Nanobody designs against an AadA domain protein

The target was an adenylyltransferase AadA C-terminal domain-containing protein from Actinomycetes.

Target sequence: MLITMVLMGGSSVFGPAAGEVLEPVPREDLRAALLDGVPGLLGEVETDTRNVLLTFARIWSTLVTGRIWSKDEAASWALARLPVEHRAVLVRARSIYLGLEDERWDDLQDAVWEHVGYVRRQIQAVSGSGVGYSG

Starting nanobody, numbered sequentially along the chain: QVQLVESGGGLVQAGGSLRLSCAASGFTSSIYDSYWYRQAPGKEREWVAAISNSDGETEYADSVKGRFTISRDNAKNTVYLQMNSLKPEDTAVYYCYVVSIKSYWGQGTQVTVSA

Predicted complex (target, then binder):
Amino acid sequence: MLITMVLMGGSSVFGPAAGEVLEPVPREDLRAALLDGVPGLLGEVETDTRNVLLTFARIWSTLVTGRIWSKDEAASWALARLPVEHRAVLVRARSIYLGLEDERWDDLQDAVWEHVGYVRRQIQAVSGSGVGYSG
Amino acid sequence: QVQLVESGGGLVQAGGSLRLSCAASGFTSSIYDSYWYRQAPGKEREWVAAISNSDGETEYADSVKGRFTISRDNAKNTVYLQMNSLKPEDTAVYYCYVVSIKSYWGQGTQVTVSA
């Protein structure tokens, strides 16, 4: 009996790749493609803060759950899992995205970088540790 | 109308204590988290303390751990910052920051710690 991993959608971000199990496993390709995007996001933290924060939430939620999330849905997912000290900037990013607040980051620059650092560590833990396939 | 009313700031000598309050009113949605930030002249606004409304978990910046305590009174919809063993480095405007479906700043209250 074979245990088969379910393929994820969202192919526009991910190139074709062969799996490492009995059949092609796009989860490994999905993880690689998501991780390949991280350095580019880090370069835009101060210039496109809202989008960077929301995209990190999408990367993190996709790696954990195997599902494709909208930016709003991913933010809500991440907010439920973040330590209290790292939630504030993502709430603002989500509020700006939803049109509820005006875009401003000069009052929270240090908090943005602390949040990014935390989420990067979560992404690394999920993608490179013994967790492997948890979601 | 959403309001955050901060109080408790003032002038205090090093080693002293102050208690800041932030009374929240006019919220139609649940408050999820409450925070204290501070901003000294010429510096970035920095996080000081946080409290989760759902489970009461707290966290503190390293510079204030063991000296400051954040707490909430749910009946009064008020968050507090007890500041003990104050240092001149703690001199700043302290801001209440509250998150619900969106985020809100208070107007700030000045804390001045003299040597």

All structures and binding effects here were computed, and would need confirming by experiment.

1. S54R was read as a probable gain in affinity. In CDR2, Ser54 had made no lasting contact, whereas arginine lay near the target's Arg87, an unpromising pairing of like charges. The benefit may have been indirect, since the binder's Ser52 gained a hydrogen bond to that same Arg87, and its Tyr35 one to the backbone of target Ala88. This design became the running best.

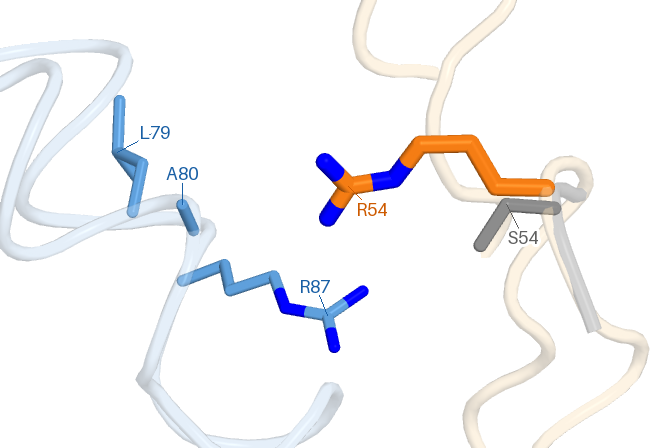
S54R near target Leu79, Ala80 and Arg87, with the old side chain gray, the new one orange and target residues blue. The close-ups each come from a single predicted structure, whose polar contacts are dashed; the text counts only contacts that most of the models share.

2. When the binder took on S103G, its predicted engagement with the target was severely impaired. Ser103 in CDR3 had hydrogen-bonded to target Glu101 through both backbone and side chain. Glycine removed the hydroxyl and may have made the loop more flexible. The variant could not be placed reliably on the target, so Ser103 stayed.

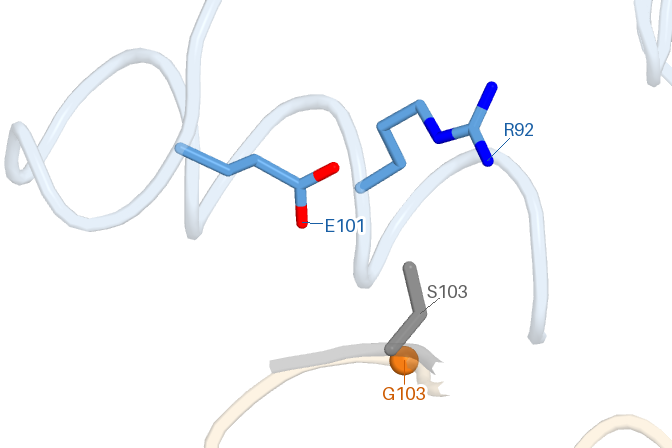
S103G with target Arg92 and Glu101.

3. The binder was altered by I101Y, and its modelled grip loosened sharply. Ile101 in CDR3 had only grazed target Ser95 and Leu100. With tyrosine, no dependable binding arrangement emerged, so the cause remained uncertain and the replacement was dropped.

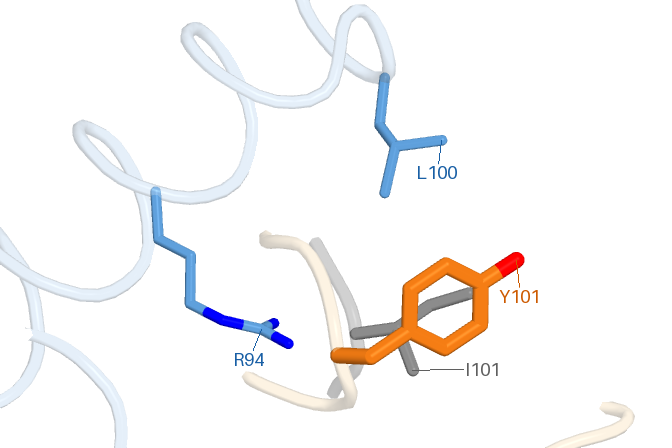
I101Y with target Arg94 and Leu100.

4. Mutant S29T/E59K showed enhanced predicted binding and became the running best. Position 29 in CDR1 made no stable contact as either serine or threonine. In CDR2, Glu59 had sat against the like-charged target Glu85; lysine formed a salt bridge with it and also rested on target Val84. Elsewhere, binder Tyr97 gained a hydrogen bond to target Arg92, binder Tyr35 lost its bond to target Ala88, and binder Glu44 no longer lay near the like-charged target Asp110. Turning repulsion into attraction at position 59 was the likeliest explanation, although neither replacement was tried alone.

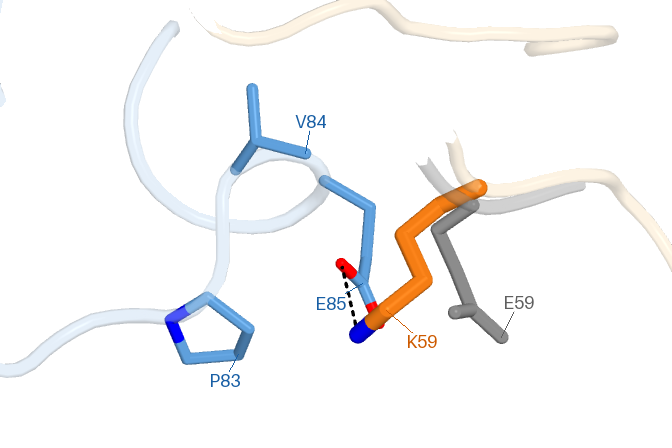
E59K with target Pro83, Val84 and Glu85.

5. When I101Y was made on this new background, the binder was predicted to bind far worse. Ile101 now lay against target Leu100, with its backbone hydrogen-bonded to target Ser95. Tyrosine kept the leucine contact but lost the bond, suggesting that the larger ring shifted the loop. Isoleucine was retained.

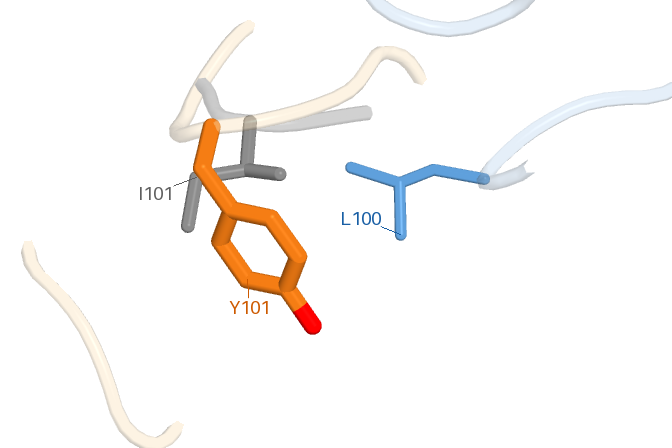
I101Y beside target Leu100.

6. With S52D installed, the design was expected to be an inferior binder. Ser52 in CDR2 had touched target Val84 and hydrogen-bonded to target Arg87. Aspartate kept the valine contact and formed a salt bridge with the arginine, so the contacts alone did not explain the loss. Partly burying a charge beside a hydrophobic residue may have cost more than the bridge returned. Ser52 stayed.

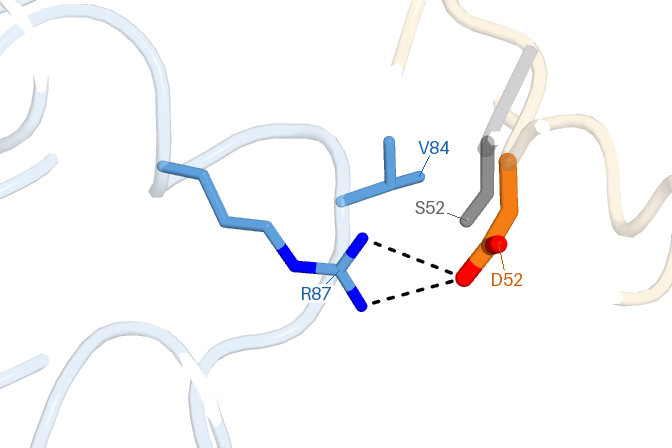
S52D with target Val84 and Arg87.

7. R54D probably meant a large loss in affinity. In the running best, Arg54 lay along target Arg87 and hydrogen-bonded to the backbone of target Leu79. Aspartate, despite a charge complementary to Arg87, made no lasting contact, just like the original serine. Reach and hydrogen bonding apparently mattered more here than charge matching, and arginine was kept.

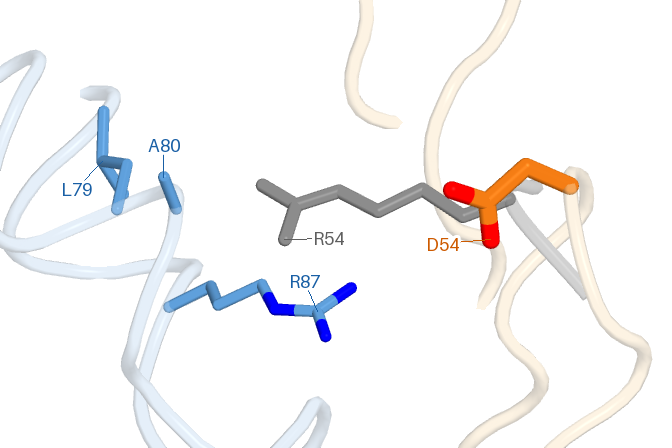
R54D with target Leu79, Ala80 and Arg87.

8. With K59Y, engagement with the target was likely to be badly impaired. Lys59 had contacted target Val84 and Glu85, forming a salt bridge with the latter. Tyrosine offered no positive charge, and the complex could not be modelled with confidence. Like the earlier glutamate, it was consistent with a preference for a flexible, basic side chain here. Lysine remained.

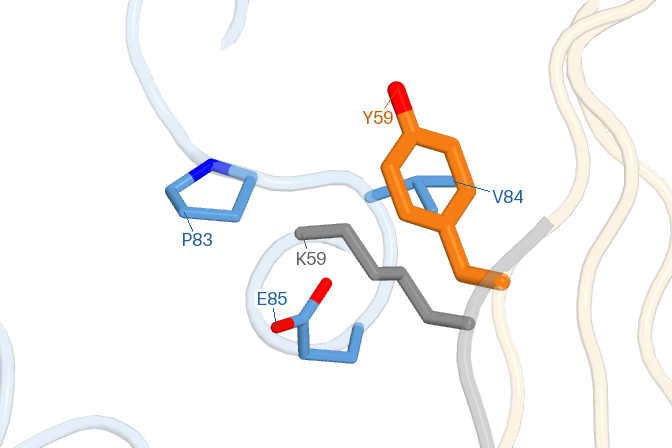
K59Y with target Pro83, Val84 and Glu85.

9. E57A loosened the binder's computed grip. Glutamate and alanine at this CDR2 position both merely brushed target Val84, so direct contacts offered little explanation. The loss of negative charge in the neighbourhood of target Arg87 may have contributed. Glu57 was retained.

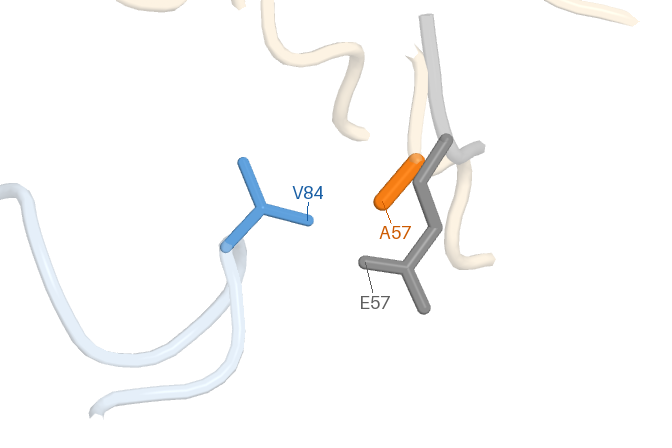
E57A beside target Val84.

10. Mutant Y35R had greatly diminished predicted binding. Tyr35, assigned to CDR1, had nestled against target Val84 and Ala88 while hydrogen-bonding to the Val84 backbone. Arginine left the binding orientation unresolved, plausibly because a flexible, charged side chain was a poor substitute for a ring on this nonpolar patch. The running best was unchanged.

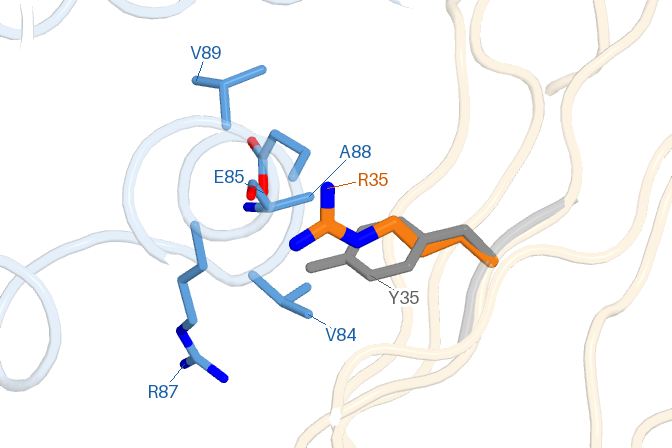
Y35R laid onto the earlier design's pose, with target Val84, Glu85, Arg87, Ala88 and Val89.

11. When S103G was made again, now with S29T/E59K present, the binder was predicted to bind better. Glycine gave up the serine's hydrogen bonds to target Glu101 and only skimmed that residue. Over in CDR2, however, binder Glu57 gained a hydrogen bond to the backbone of target Val84. Perhaps, with Lys59 securing that side, releasing CDR3 let the nanobody settle more closely there. The contrast with design 2 showed how strongly a prediction could depend on the background. This became the running best.

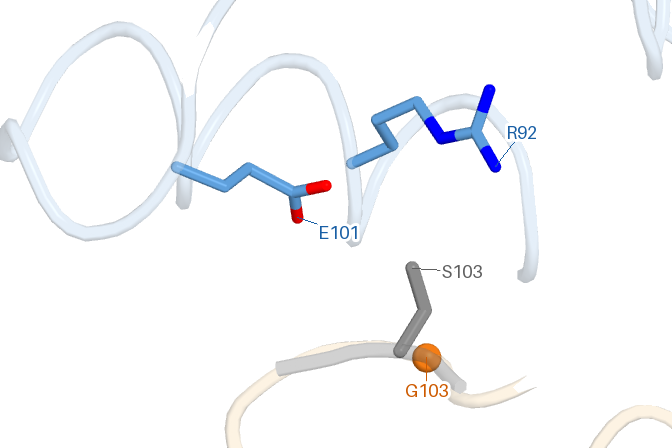
S103G with target Arg92 and Glu101.

12. With S52G/Y97N installed, the design was computed to be a far inferior binder. Gly52 lost the serine's hydrogen bond to target Arg87 and scarcely met target Val84. At the base of CDR3, Tyr97 had covered target Ala88 and hydrogen-bonded to target Arg92; the shorter asparagine only grazed the alanine. The binder's framework Trp105 also lost its hydrogen bond and packing with target Asp107. Either replacement could have been responsible, and neither was kept.

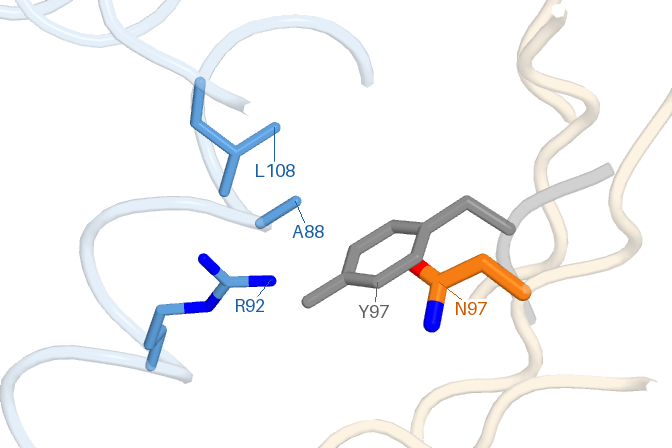
Y97N with target Ala88, Arg92 and Leu108.

13. S52Y pointed to a steep drop in predicted affinity. It put a bulky ring where the binder's small serine had fitted against target Val84 and Arg87, and no trustworthy placement was found. Crowding was a reasonable inference, and the replacement was set aside.

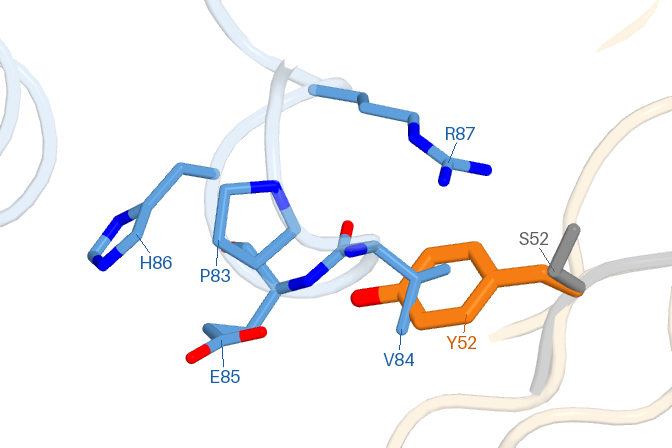
S52Y laid onto the earlier design's pose, with target Pro83, Val84, Glu85, His86 and Arg87.

14. Once the binder took on S100N/K102E in CDR3, its expected engagement was heavily impaired. Position 100 made only glancing contact with target Val91 either way. Lys102 had hydrogen-bonded to the backbone of target Leu100 and leaned on target Glu101. Glutamate touched both but lost the bond, as a carboxylate cannot donate one, and brought negative charge beside an acidic residue. Binder Tyr97 also lost its bond to target Arg92, while binder Glu44 came against target Asp110. The charge reversal was the stronger suspect, though it was not isolated. Both replacements were dropped.

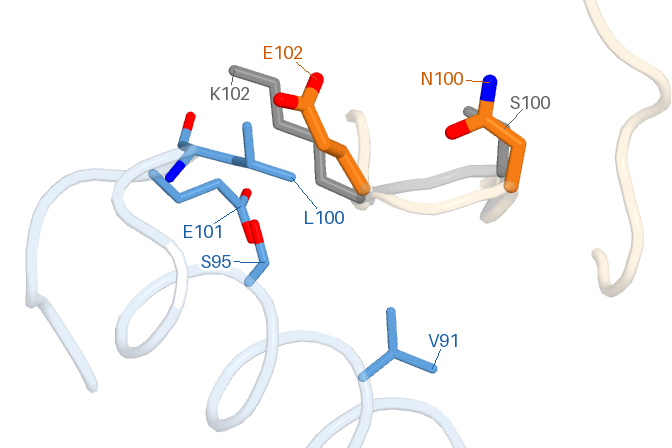
S100N/K102E with target Val91, Ser95, Leu100 and Glu101.

15. The binder was altered by E57L/V99Y, and its modelled grip was much loosened. By now Glu57 rested on target Val84, hydrogen-bonded to its backbone and formed a salt bridge with target Arg87, despite lying near target Glu85. Leucine, like alanine earlier, lacked the carboxylate. In CDR3, tyrosine may have overfilled the spot where Val99 met target Val91. The variant's position on the target was too uncertain to separate these effects, and neither replacement was carried forward.

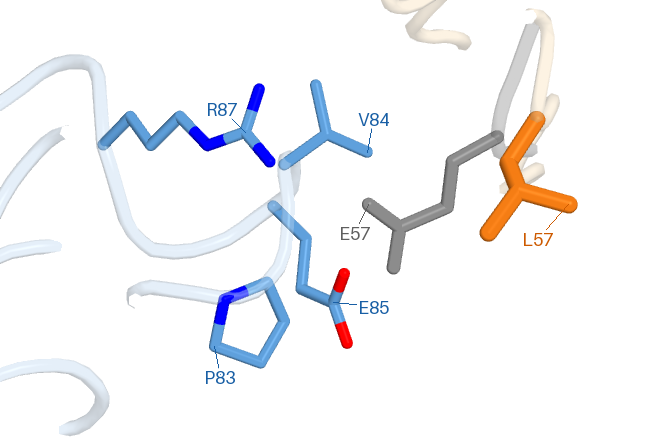
E57L with target Pro83, Val84, Glu85 and Arg87.

16. Mutant S52M showed sharply diminished computed binding, with no reliable model of the complex. Methionine was longer than the binder's serine and lacked its hydroxyl for target Arg87. Together with the aspartate, glycine and tyrosine variants, this suggested a site suited to a small, neutral, polar side chain. Ser52 stayed.

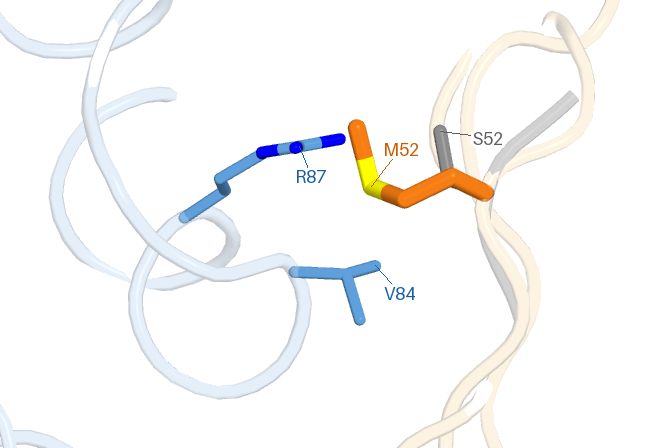
S52M laid onto the earlier design's pose, with target Val84 and Arg87.

The best design overall was design 11, carrying S29T/S54R/E59K/S103G. It was predicted to bind far better than the starting nanobody, through a confidently modelled interface.

Final sequence: QVQLVESGGGLVQAGGSLRLSCAASGFTTSIYDSYWYRQAPGKEREWVAAISNRDGETKYADSVKGRFTISRDNAKNTVYLQMNSLKPEDTAVYYCYVVSIKGYWGQGTQVTVSA

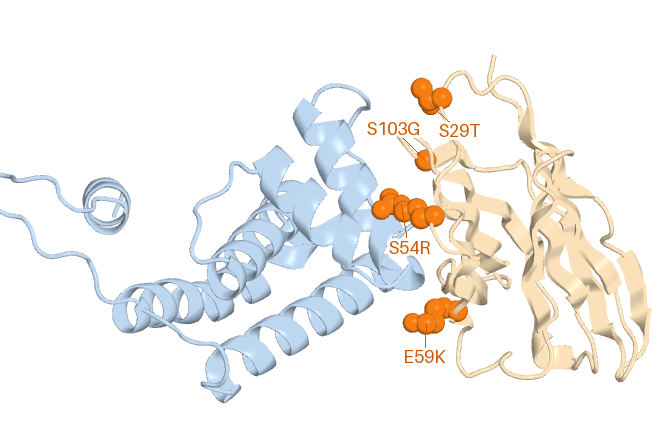
The final complex, with the target pale blue, the binder pale orange and side chains that differ from the start as orange spheres.

The predictions favored a binder built around the target's helical stretch from Val84 to Arg92. Target Val84 was surrounded by the binder's Asp33, Tyr35, Ala50, Ser52, Glu57 and Lys59, with an aromatic ring preferred at 35 and a small hydroxyl side chain at 52. Target Arg87 paired with the acidic binder residues 33 and 57, while target Glu85 suited lysine at 59 and contacted framework Trp47. Binder position 54 did best with arginine, long enough to reach the target's backbone.

Further along, binder Tyr97 spanned target Ala88 and Arg92, and the compact hydrophobic Val99 and Ile101 met target Val91 and Leu100. Binder Lys102 complemented the target's loop at Leu100 and Glu101, while framework Tyr37 and Trp105 covered the one at Asp107 and Leu108. Glycine at binder position 103 was favored only once S29T/E59K was present.

On the binder, the predictions argued against bulk at 52 and 101, acids at 52 and 54, arginine at 35 and tyrosine at 59. With less certainty, they also discouraged acids at 59 and 102, and removing the carboxylate at 57.